Student: The target is a STAS domain-containing protein from Streptomycetaceae.

Target sequence: MTAPAPVTGGLIHSVTRDPQARTTVVRLHGELDVLTASELIPSLLGLAGEGDHELVLDLSAVGFCDSSGANAFLQVNRRLAAGTRLLLRGVSRQPAKVLRLLGLHRTVPCEFAPPARP

Starting antibody Fv: VH: EVQLVESGGGLVQPGGSLRLSCAASGYDIDDYSMNWVRQAPGKGLEWVGDIEYGDGTTNYNQNFKDRFTISRDKSKNTAYLQMNSLRAEDTAVYYCARVNDYEPSSEFEFYWGQGTLVTVSS VL: DIQMTQSPSSLSASVGDRVTITCRASESLRFGTKSRLNWFQQKPGKAPKLLIYSASTLQSGVPSRFSGSGSGTDFTLTISSLQPEDFATYYCHQSYLYPRAFGQGTKVEIK

All structures and binding outcomes here are computed, and none is measured.

What happens on changing heavy asparagine 59 to leucine, numbering sequentially along each chain?

Tutor: The design ranks better and becomes the reference. In CDR-H2, Asn59 hydrogen-bonds to the target's helical His105, whereas leucine packs against it. A histidine ring accepts either kind of partner, and nonpolar contact may suit it better in this setting.

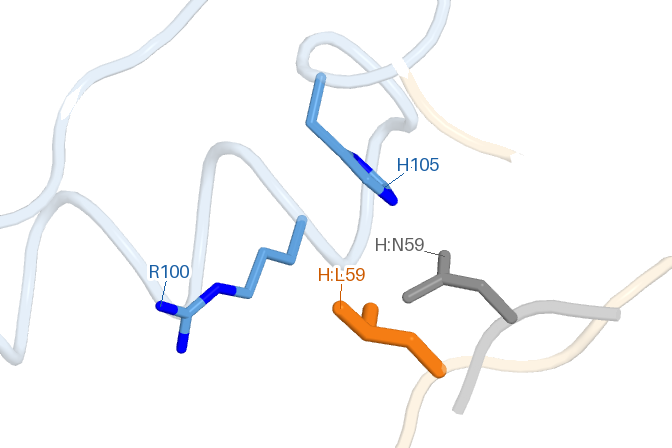
Heavy asparagine 59 to leucine beside target Arg100 and His105, with the old side chain gray, the new one orange and target residues blue. Here and below, any dashes link polar atoms that lie close in one sampled model; the text follows the consensus of the predictions, so the two can differ.

Student: What about light tyrosine 96 to isoleucine?

Tutor: It is predicted to be harmless but brings no gain, so tyrosine stays. Both side chains reach from CDR-L3 to target Pro109, which suggests that this contact needs nonpolar surface but no aromatic ring.

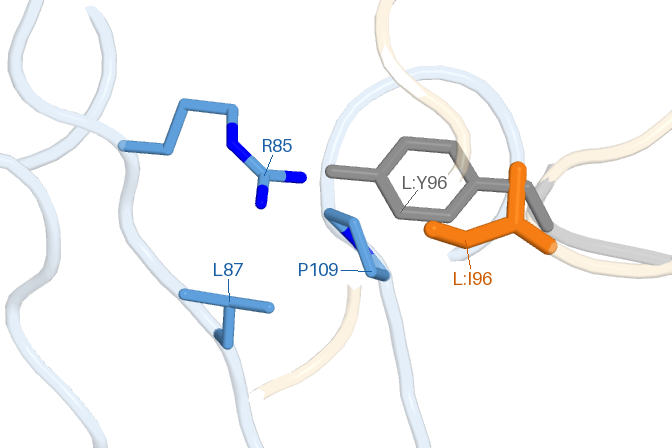
Light tyrosine 96 to isoleucine, with target Arg85, Leu87 and Pro109.

Student: And heavy tyrosine 53 to arginine?

Tutor: That ranks worse and is dropped. Like tyrosine, arginine at this CDR-H2 position hydrogen-bonds to the backbone of target Ala113 and touches Pro115, but it loses the packing against target Arg93. A positive charge may be unwelcome so near another.

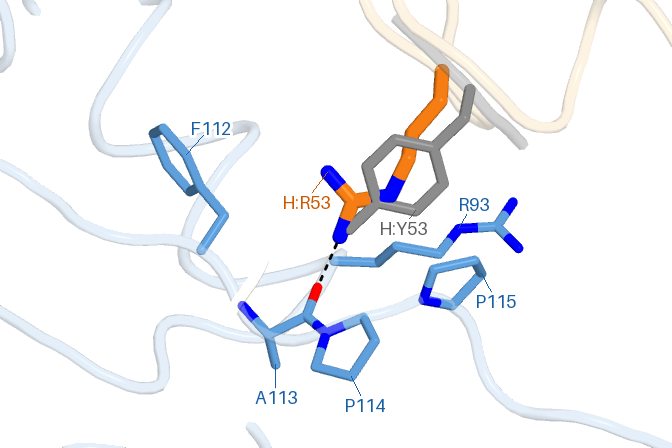
Heavy tyrosine 53 to arginine, with target Arg93 and Phe112 through Pro115.

Student: Suppose we change heavy tyrosine 102 to threonine and light arginine 36 to isoleucine.

Tutor: The pair ranks far worse, and neither edit is kept. In CDR-H3, Tyr102 lies against target Pro114 and Pro115, while the smaller threonine meets Phe112 through Pro114. In CDR-L1, isoleucine gives up arginine's salt bridge and only grazes target Glu111. Losing either the ring or the charge could be responsible.

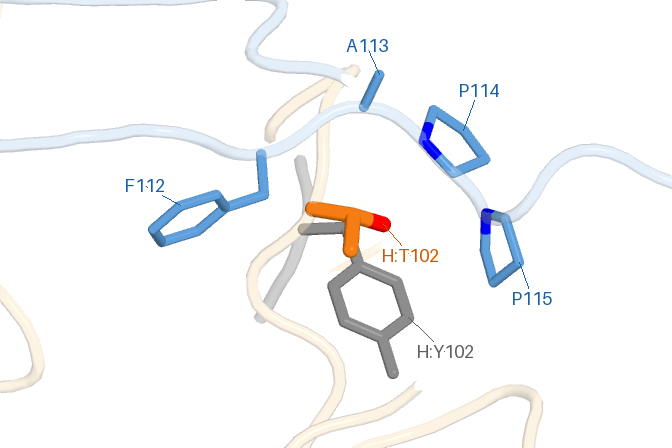
Heavy tyrosine 102 to threonine, with target Phe112 through Pro115.

Student: How does heavy glutamate 52 to phenylalanine fare?

Tutor: It is predicted to be helpful, giving a new reference. Both residues pack from CDR-H2 against Arg100 on a target helix. Glutamate looks like the natural partner, but it forms no salt bridge there in the outgoing reference. An aromatic face may make better use of arginine's long chain and flat, charged tip.

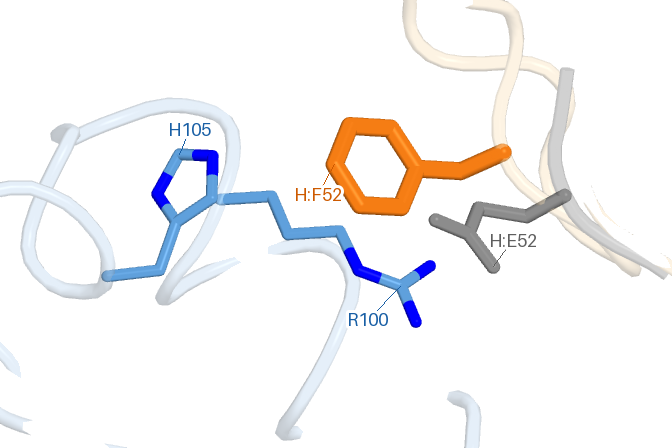
Heavy glutamate 52 to phenylalanine, with target Arg100 and His105.

Student: What of heavy threonine 57 to glutamine with light arginine 36 to asparagine?

Tutor: The ranking hardly moves, and the reference stands. Glutamine in CDR-H2 keeps threonine's contact with target Leu101 and adds a hydrogen bond to the Lys97 backbone. Asparagine replaces the salt bridge to target Glu111 with a hydrogen bond, while light Lys34 picks up a bridge to that glutamate. Gains and losses may cancel.

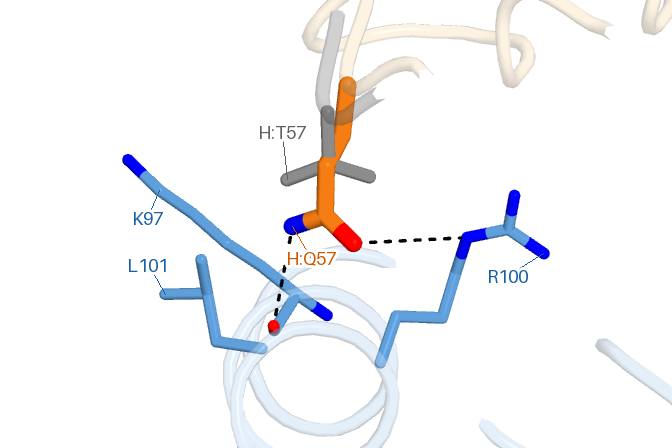
Heavy threonine 57 to glutamine, with target Lys97, Arg100 and Leu101.

Student: Heavy aspartate 31 to glutamate?

Tutor: It ranks about level, so aspartate remains. Either acid in CDR-H1 just brushes target Pro115, and the extra length finds no new partner.

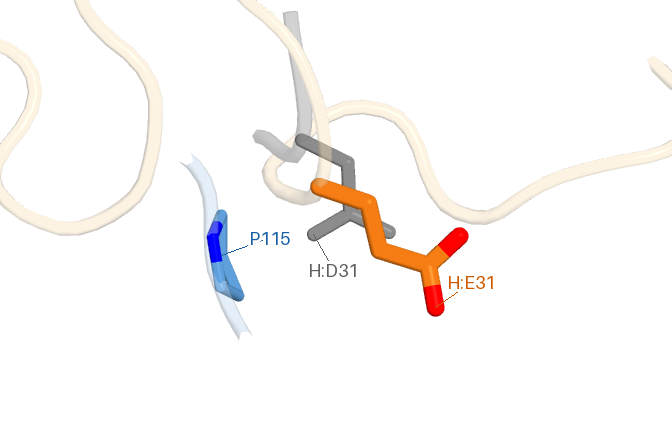
Heavy aspartate 31 to glutamate, with target Pro115.

Student: What does light arginine 36 to lysine do?

Tutor: This design ranks better and takes over as the reference. Lysine packs against target Glu111 and forms a salt bridge with it, just as arginine does. The contacts don't explain the gain.

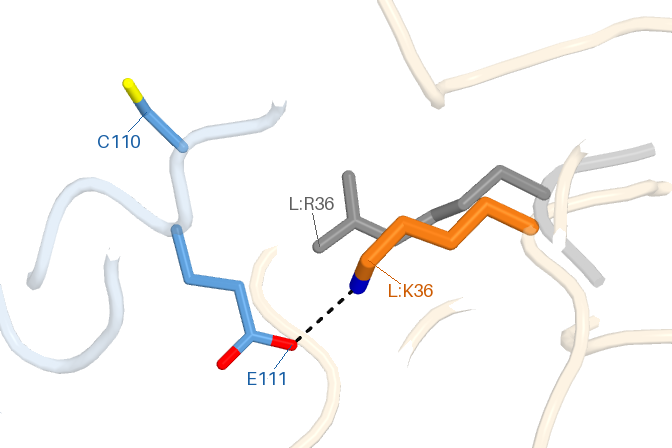
Light arginine 36 to lysine, with target Cys110 and Glu111.

Student: And light leucine 97 to glutamine?

Tutor: The prediction is that it is very harmful, so leucine stays. Leu97 in CDR-L3 nestles against target Thr107, Val108 and Pro109, where a helix gives way to a loop. Glutamine leaves that patch and only skims target His105 and Arg106, and neighboring light Tyr98 loses its backbone hydrogen bond to His105. A polar amide seems a poor match for this largely nonpolar spot.

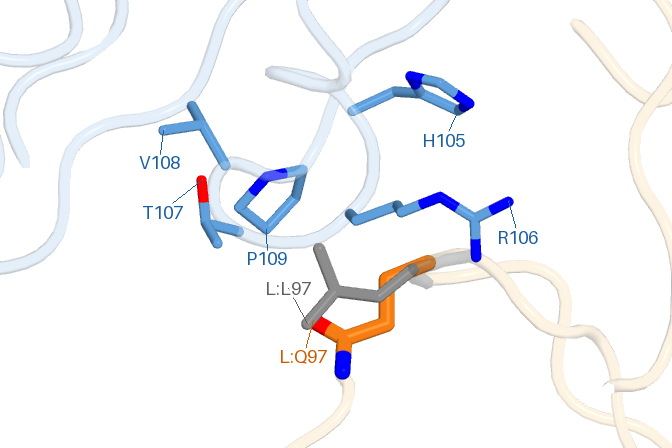
Light leucine 97 to glutamine, with target His105 through Pro109.

Student: What about heavy tyrosine 53 to phenylalanine?

Tutor: It is predicted to be harmless, without improving on the reference. Tyrosine packs along target Phe112 through Pro115 and hydrogen-bonds to the backbone there, whereas phenylalanine, lacking the hydroxyl, holds no lasting contact. Heavy Asp31 gains a salt bridge to target Arg93, which may compensate. So arginine's earlier penalty plausibly comes from its charge more than from the missing tyrosine.

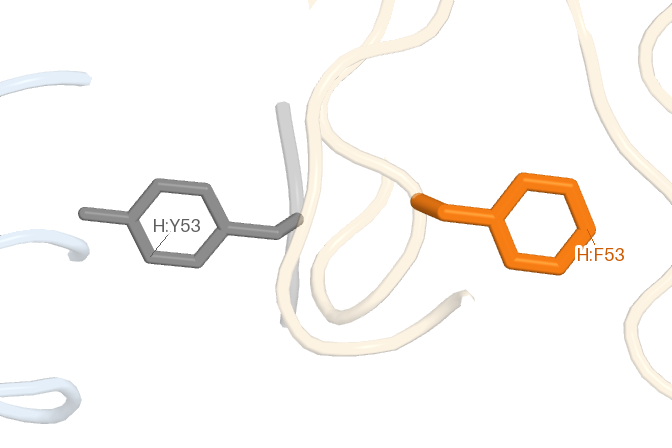
Heavy tyrosine 53 to phenylalanine, with the old binder laid onto the new pose and no target residue close enough to draw.

Student: How about light leucine 97 to phenylalanine?

Tutor: Here the design ranks far worse and is set aside. The ring keeps leucine's partners, target Thr107 through Pro109, and adds Arg106, yet light Tyr98 again loses its backbone bond to target His105. Taken with glutamine, this suggests that the site needs leucine's size and shape as well as its nonpolar character.

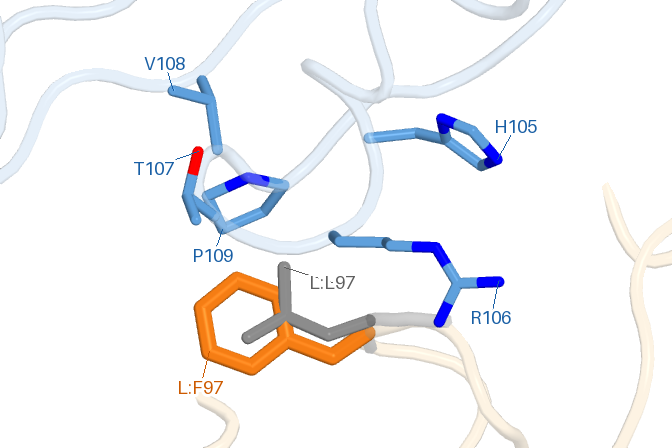
Light leucine 97 to phenylalanine, with target His105 through Pro109.

Student: What if we change heavy tyrosine 102 to phenylalanine and light tyrosine 96 to phenylalanine?

Tutor: Together they make little predicted difference, and both tyrosines stay. The heavy ring shifts from target Glu111 through Pro114 onto Pro114 and Pro115. The light ring keeps target Pro109 and adds Arg85. Neither hydroxyl appears essential.

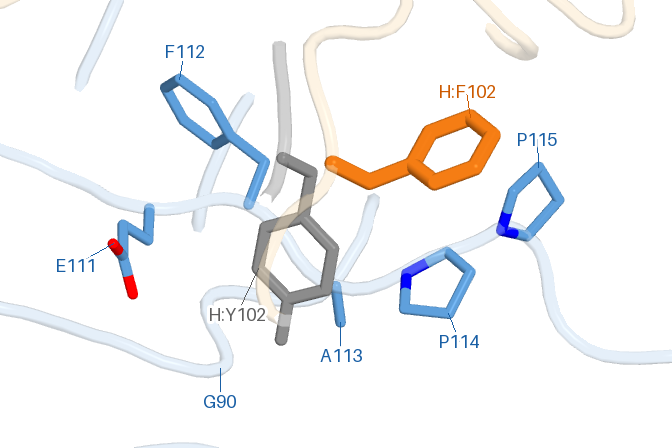
Heavy tyrosine 102 to phenylalanine, with target Gly90 and Glu111 through Pro115.

Student: And heavy leucine 59 to asparagine with heavy tyrosine 102 to tryptophan?

Tutor: The combination ranks better and becomes the reference. Leucine packs against target His105 and Arg106, while the restored asparagine both touches and hydrogen-bonds to His105. Tryptophan trades tyrosine's stretch from target Glu111 to Pro114 for Pro114 and Pro115, and heavy Glu103 gains a backbone hydrogen bond with target Phe112. Broad rings generally pack well on prolines, but neither edit appears alone in this background, so neither can take the credit.

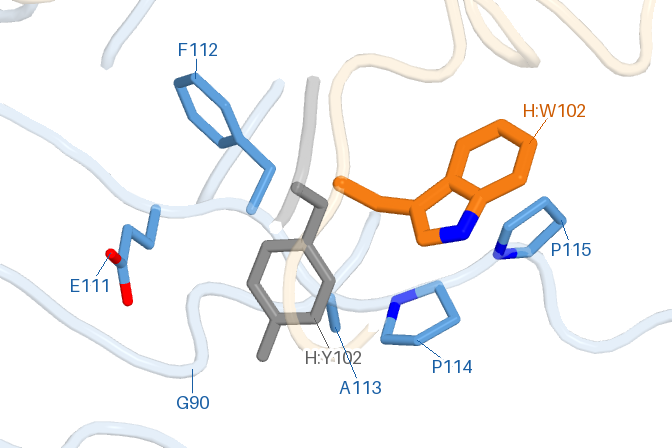
Heavy tyrosine 102 to tryptophan, with target Gly90 and Glu111 through Pro115.

Student: What happens with light phenylalanine 31 to proline?

Tutor: It is predicted to be harmful, and phenylalanine stays. From CDR-L1, its ring covers Leu87 and Arg89 on a target strand and Pro109 through Glu111 on the adjacent loop. Proline keeps no stable contact, light Gly32 loses its backbone bond to target Glu54, and light Lys36 loses its bridge to Glu111. Proline probably both empties the patch and reshapes the binder's loop.

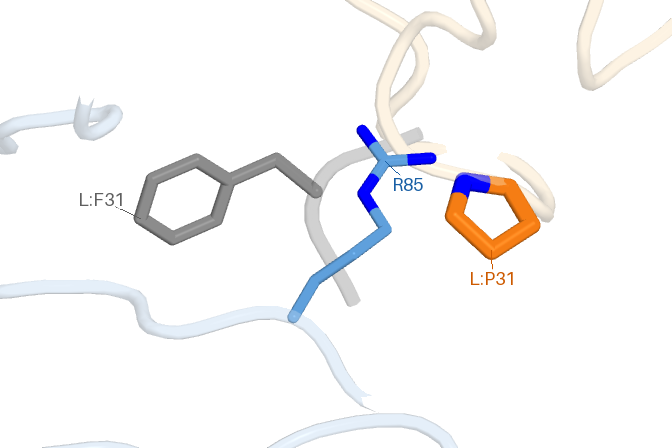
Light phenylalanine 31 to proline, with the old binder laid onto the new pose and target Arg85 drawn.

Student: Which design is best overall?

Tutor: The one carrying heavy Phe52, heavy Trp102 and light Lys36, with heavy position 59 back at asparagine. It ranks far better than the start, and its interface is predicted with confidence.

Final sequences: VH: EVQLVESGGGLVQPGGSLRLSCAASGYDIDDYSMNWVRQAPGKGLEWVGDIFYGDGTTNYNQNFKDRFTISRDKSKNTAYLQMNSLRAEDTAVYYCARVNDWEPSSEFEFYWGQGTLVTVSS VL: DIQMTQSPSSLSASVGDRVTITCRASESLRFGTKSKLNWFQQKPGKAPKLLIYSASTLQSGVPSRFSGSGSGTDFTLTISSLQPEDFATYYCHQSYLYPRAFGQGTKVEIK

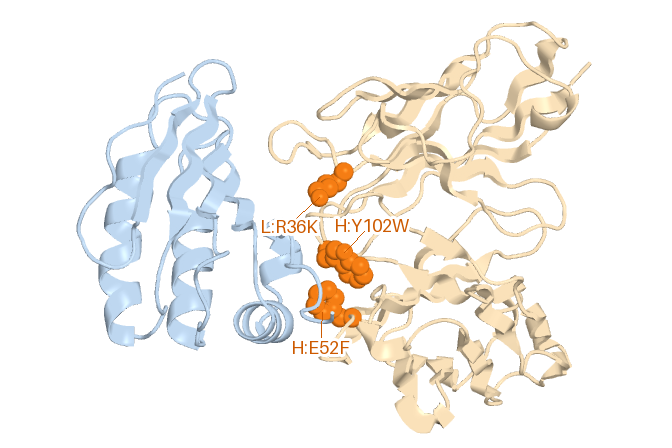
The whole final complex, with the target pale blue, the binder pale orange and side chains that differ from the start as orange spheres.

Student: So what does this target want from a binder?

Tutor: The predictions favor well-fitted nonpolar side chains along the target's loop from Val108 to Pro115 and the surfaces beside it. That means leucine at light 97 against target Thr107 through Pro109, phenylalanine at light 31 over target Leu87 and Pro109, and probably a large aromatic at heavy 102 on the target's paired prolines. They also favor phenylalanine at heavy 52 against target Arg100 and lysine at light 36 opposite target Glu111.

There appears to be more freedom at light 96, at heavy 31 among acids, and at heavy 59, where leucine and asparagine each feature in an improved design. The predictions argue against glutamine or phenylalanine at light 97, proline at light 31, arginine at heavy 53, and removing the heavy 102 ring together with the light 36 charge.